Q: What are the target and the starting binder? I have an EthD family reductase as the target: MTVSLQVIYPISEGTHFDYDYYLGTHMPLVSTHMGPHIEQTLVTRGVAGGPDTPPAYYAVATMVFADKAAMGAAMQGSGPVMKDVVNFTDVRPQVLIGDVIA

The binder is a nanobody of 119 residues: QVQLQESGGGLVQPGGSLRLSCAASGFTVRDYQMSWVRQAPGEGREWVSSITSRSGKTYYADSVKGRFTIARDNVKNTLYLLMDSLKSDDTAVYYCARFSERTLMFASWGQGTQVTVSS

Where do they meet?

A: On a mostly helical patch of the target, from Tyr21 to Pro36, bordered by loop residue Ile38 and a strand spanning Thr41 to Val43. Numbering is sequential along each chain, not by an antibody scheme. All structures and effects of changes are computed predictions, not measurements.

In the binder's CDR3, Phe99 and Phe106 flank target Pro28, while Leu104 reaches the strand. Gln33 in CDR1 and Tyr59 in CDR2 hydrogen-bond to the target's backbone, and framework residues Val37, Arg45 and Trp47 gather around target Thr32.

Q: What does the first step, Glu101Leu/Met105Leu in the binder's CDR3, do?

A: Predicted affinity rises, and this becomes the parent sequence, against which the next change is judged. Glu101 has no stable contact, whereas leucine grazes target Leu23. Leu105 keeps methionine's contact with target Ile38 and adds Ser31. This step alone cannot divide the credit.

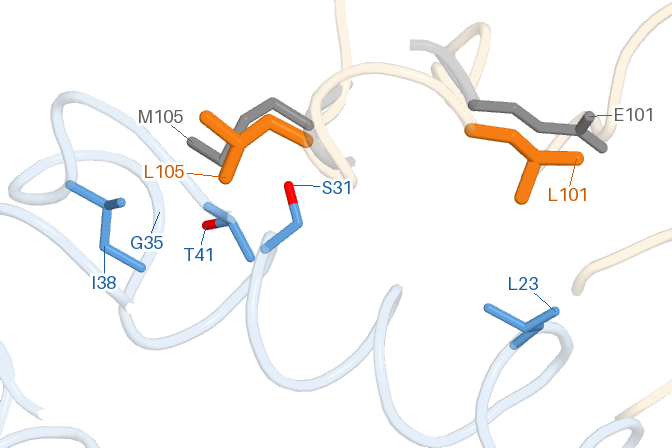
Glu101Leu/Met105Leu, with old side chains in gray, new ones in orange, and target residues including Leu23, Ser31 and Ile38 in blue. In every panel, a dashed line is a polar contact in that particular model; a bond that most other predictions lack is treated as absent in the text.

Q: What about Tyr59Glu in CDR2?

A: It is expected to reduce affinity, so tyrosine stays. The ring lies against target Tyr21, Gly24 and Thr25, while glutamate cannot be placed confidently. A flexible, charged side chain probably replaces that packing poorly.

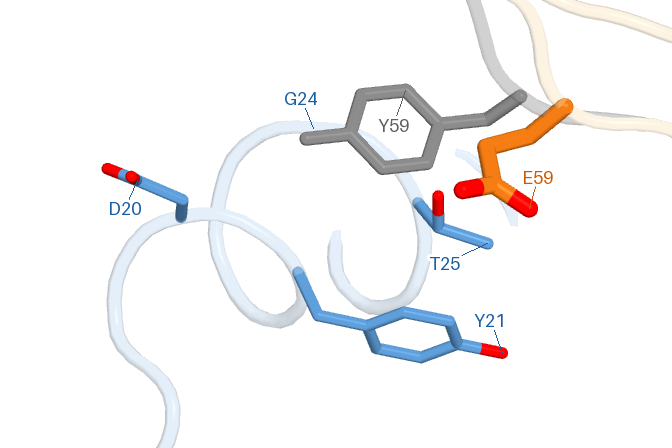
Tyr59Glu beside target Asp20, Tyr21, Gly24 and Thr25.

Q: And Tyr59His?

A: This is predicted to be neutral and is not adopted. Histidine still touches target Tyr21 and Thr25, losing Gly24 but hydrogen-bonding to Thr25. Elsewhere, binder Glu46 gains contact with target His33, while binder Lys57 loses its salt bridge to target Asp20. The gains and losses may cancel.

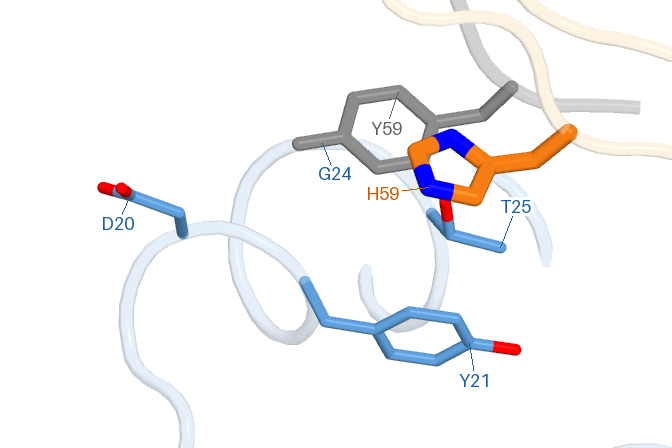
Tyr59His beside target Asp20, Tyr21, Gly24 and Thr25.

Q: How does Ser35Arg in CDR1 fare?

A: Predicted affinity falls sharply, and serine stays. Serine only brushes target Pro28, and arginine has no reliable modelled position. There may be too little room for a long, charged side chain.

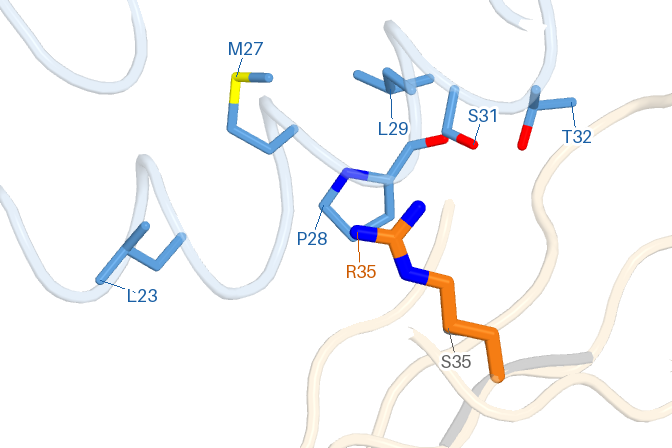
Ser35Arg laid onto the earlier design's pose, with target residues including Met27, Pro28 and Ser31.

Q: What happens with Tyr59Val/Phe99Trp, in CDR2 and CDR3?

A: The pair is predicted to be strongly deleterious and is dropped. In the parent sequence, Tyr59 covers target Tyr21, Gly24 and Thr25, and Phe99 rests on target Met27 and Pro28. Neither replacement is placed with confidence, and either could be responsible.

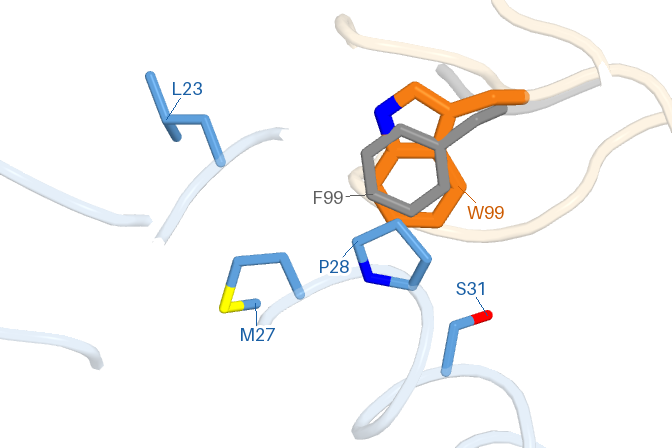
Phe99Trp with target Leu23, Met27, Pro28 and Ser31.

Q: And Ser35Pro?

A: It is expected to reduce affinity greatly, so serine again remains. Its light touch on target Pro28 gives way to an uncertain arrangement. Proline restricts the backbone and lacks an amide hydrogen, so it may disturb the nanobody's fold.

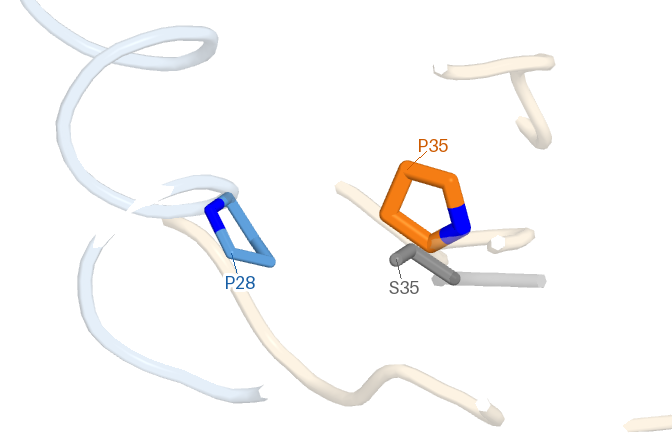
Ser35Pro next to target Pro28.

Q: What comes of Phe99Leu/Thr103Ser in CDR3?

A: Predicted affinity drops steeply, and neither change is kept. Phe99 sits against target Met27 and Pro28, Thr103 just reaches target Thr41, and the positions of their replacements are unclear. Losing the aromatic ring is a plausible cause, but the pair does not isolate it.

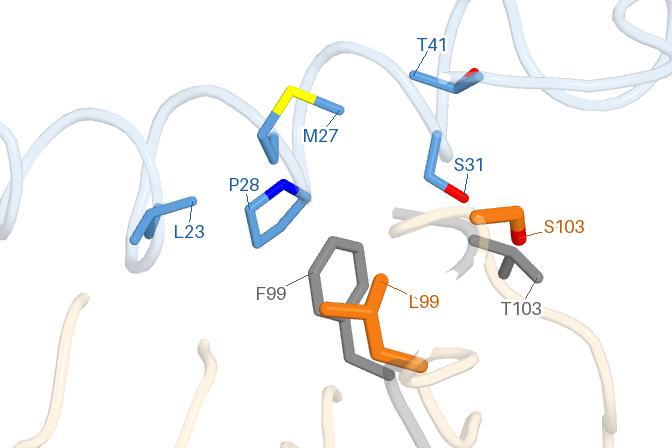
Phe99Leu/Thr103Ser with target residues including Met27, Pro28 and Thr41.

Q: How about Ala107Asp, also in CDR3?

A: It is predicted to be beneficial and joins the parent sequence. Neither alanine nor aspartate consistently touches the target, so contacts do not explain the gain.

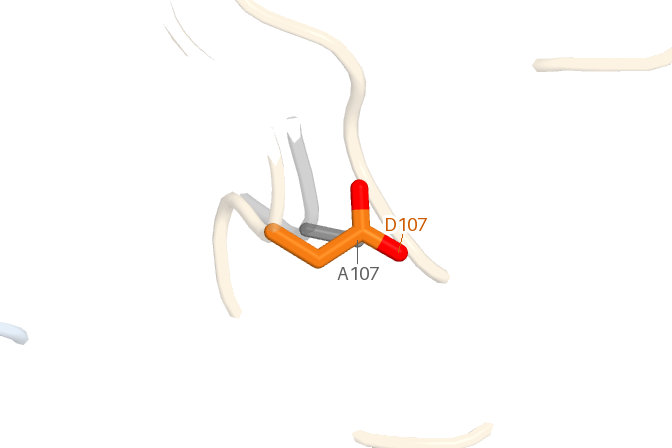
Ala107Asp, with no target residue close enough to be drawn.

Q: What does Arg54Asn/Tyr59Thr do in CDR2?

A: It is expected to enhance affinity, and both changes carry forward. Residue 54 has no lasting target contact in either form. Thr59 gives up tyrosine's broad packing and its hydrogen bond to the backbone of target Asp20, and instead both touches and hydrogen-bonds to target Thr25.

Binder Glu46 and the backbone of binder Trp47 now engage target His33, while binder Ser50 loses a hydrogen bond to target Gly24. The smaller residue may let the framework settle differently.

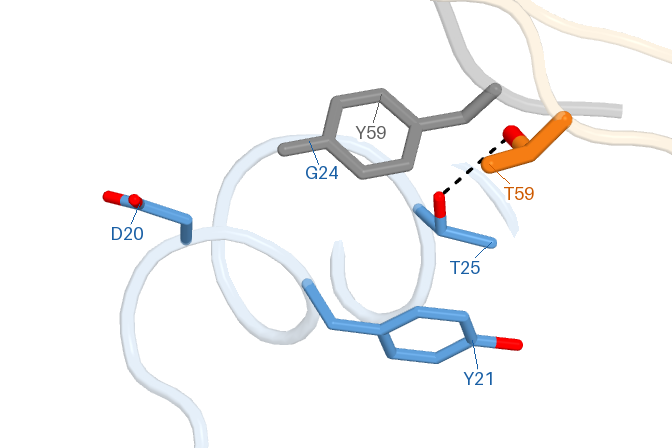
Tyr59Thr beside target Asp20, Tyr21, Gly24 and Thr25.

Q: What about the reversion Leu101Glu?

A: Predicted affinity falls, so leucine stays. The light contact with target Leu23 disappears, as do those of binder Glu46 and Trp47 with target His33. This isolates a contribution from Leu101, probably because a nonpolar side chain suits target Leu23 better than a carboxylate does.

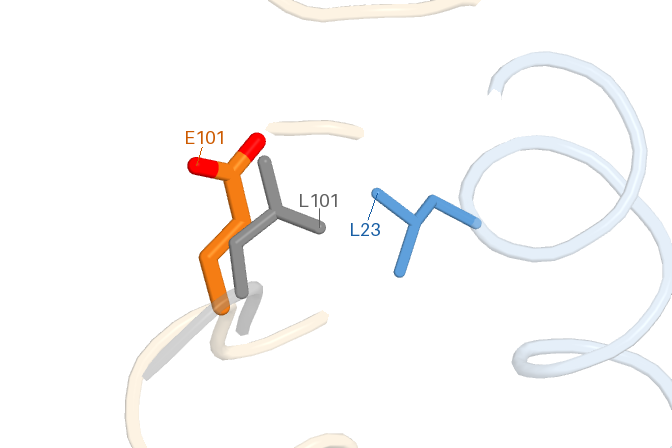
Leu101Glu next to target Leu23.

Q: And Leu101Phe?

A: It is predicted to be strongly deleterious and is discarded. Phenylalanine presses more fully against target Leu23 than leucine does, yet the same framework contacts with target His33 are lost. The bulkier ring may gain local contact at the expense of the overall fit.

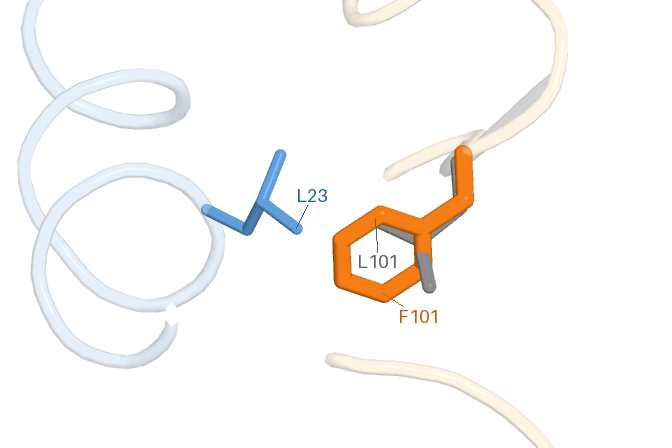
Leu101Phe next to target Leu23.

Q: How does Tyr32Ser in CDR1 fare?

A: Predicted affinity rises, and serine enters the parent sequence. This binder position makes no persistent contact with the target before or after, leaving the improvement unexplained.

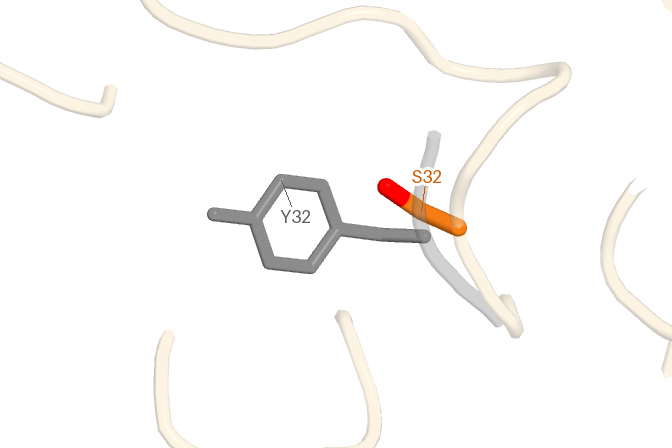
Tyr32Ser, with no target residue near enough to be shown.

Q: What does Phe99Asn do?

A: It is expected to reduce affinity greatly, and phenylalanine is retained. The ring spans target Met27, Pro28 and Ser31, whereas asparagine holds none of them. Some contacts form elsewhere, but binder Gln33 loses target Gly24 and binder Glu46 loses target His33. A small polar amide seems unable to cover this largely nonpolar surface.

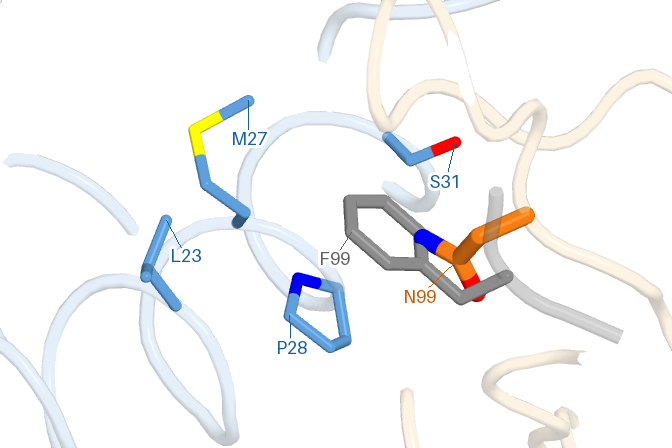
Phe99Asn with target Leu23, Met27, Pro28 and Ser31.

Q: What about Val29Phe/Gln33Met in CDR1?

A: Predicted affinity falls a long way, so the parent sequence stands. Binder residue 29 has no regular target contact either way. Gln33 hydrogen-bonds to the backbone of target Leu23 and Gly24; methionine lies against Gly24 and Pro28 without those bonds. Binder Leu105 also loses target Ser31. The missing hydrogen bonds are a likely cause, though Phe29 could be disturbing the loop.

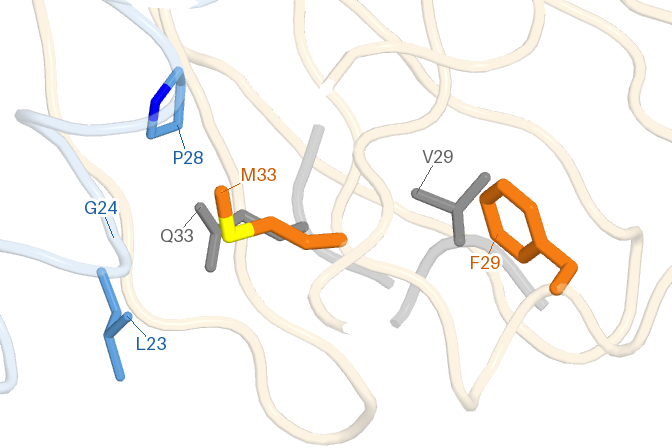
Val29Phe/Gln33Met with target Leu23, Gly24 and Pro28.

Q: And Leu105Tyr in CDR3?

A: Predicted affinity is about unchanged, and leucine is kept. Leucine rests against target Ser31, which tyrosine only skims. That suggests some latitude in how this position is filled.

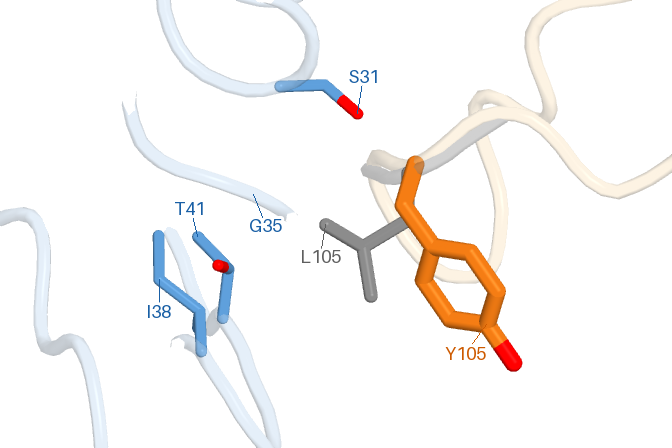
Leu105Tyr with target Ser31, Gly35, Ile38 and Thr41.

Q: What happens with Thr59Leu?

A: This step is predicted to be highly deleterious and is not kept. Leucine touches target Gly24 and Thr25 but cannot reproduce threonine's hydrogen bond to Thr25. Binder Gln33 also loses target Gly24, and binder Val37 loses target Thr32. Nonpolar packing alone appears insufficient here.

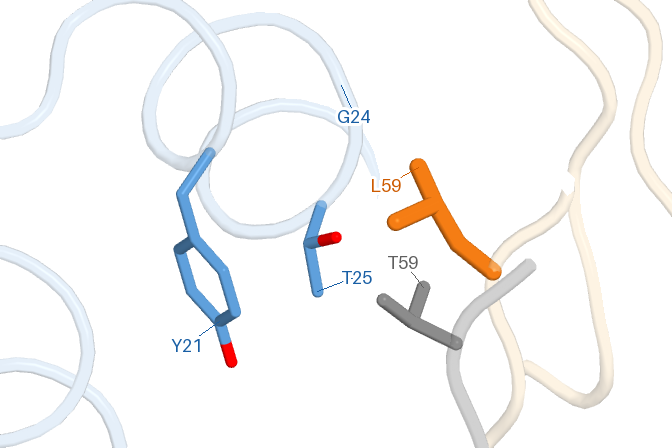
Thr59Leu beside target Tyr21, Gly24 and Thr25.

Q: And the reversion Thr59Tyr?

A: It is expected to reduce affinity, so threonine stays. Tyrosine recovers its wider packing and its bond to the backbone of target Asp20, and binder Trp47 and Ser50 gain contacts. However, the hydrogen bond to target Thr25 goes, along with the same Gln33 and Val37 contacts that leucine costs. This supports a benefit from Thr59 independent of Asn54.

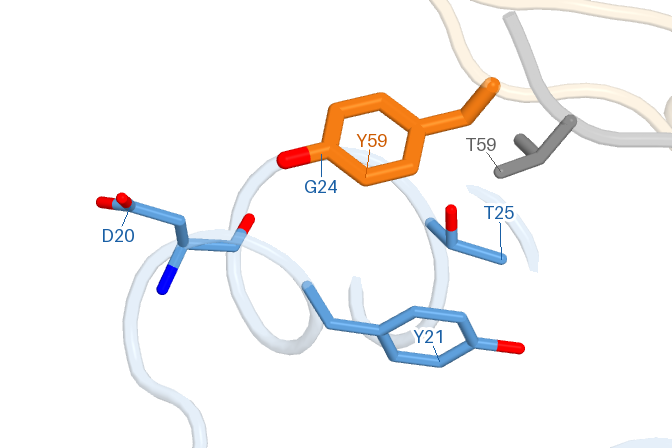
Thr59Tyr beside target Asp20, Tyr21, Gly24 and Thr25.

Q: How about Leu104Ile in CDR3?

A: It is predicted to be neutral, and leucine remains. Both isomers contact target Met27, Thr41 and Val43, although binder Leu101 loses target Leu23 in the variant. This patch between helix and strand seems to accept either branching pattern.

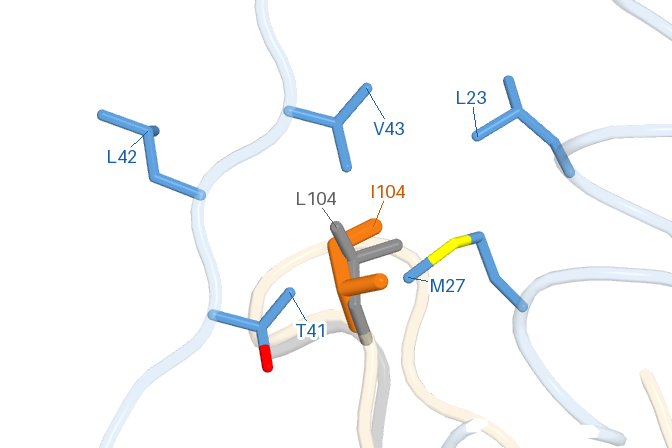
Leu104Ile with target residues including Met27, Thr41 and Val43.

Q: Which design comes out best overall?

A: The one carrying Tyr32Ser/Arg54Asn/Tyr59Thr/Glu101Leu/Met105Leu/Ala107Asp. Its predicted affinity is far above that of the starting nanobody, and its interface is modelled with confidence.

Its sequence is: QVQLQESGGGLVQPGGSLRLSCAASGFTVRDSQMSWVRQAPGEGREWVSSITSNSGKTTYADSVKGRFTIARDNVKNTLYLLMDSLKSDDTAVYYCARFSLRTLLFDSWGQGTQVTVSS

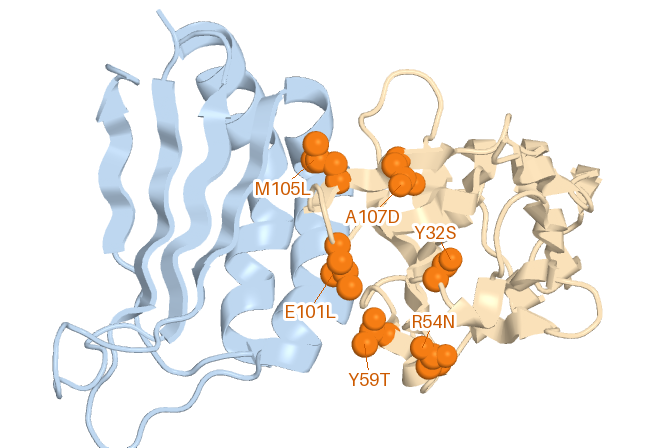
The whole final complex, with the target in pale blue, the binder in pale orange and side chains that differ from the start as orange spheres.

Q: So what does this target want from a binder?

A: The predictions favor a nonpolar CDR3 surface over target Met27, Pro28 and Ser31, built on binder Phe99 and Phe106, with leucine or isoleucine at 104 reaching the strand. Leucine is preferred at 101, beside target Leu23, while 105 accepts leucine or tyrosine. Binder Val37, Arg45, Glu46 and Trp47 extend the interface around target Thr32 and His33, though they, like Phe106, are never varied.

Beside that surface, the predictions favor hydrogen-bonding side chains: binder Gln33 for the backbone of target Leu23 and Gly24, and a compact Thr59 for target Thr25. Binder Ser32 and Asp107 are also favored, for reasons the contacts do not reveal.

They argue against arginine or proline at binder position 35, glutamate or leucine at 59, replacing Phe99, and glutamate or phenylalanine at 101, where the ring's fuller local contact comes with losses elsewhere in the interface.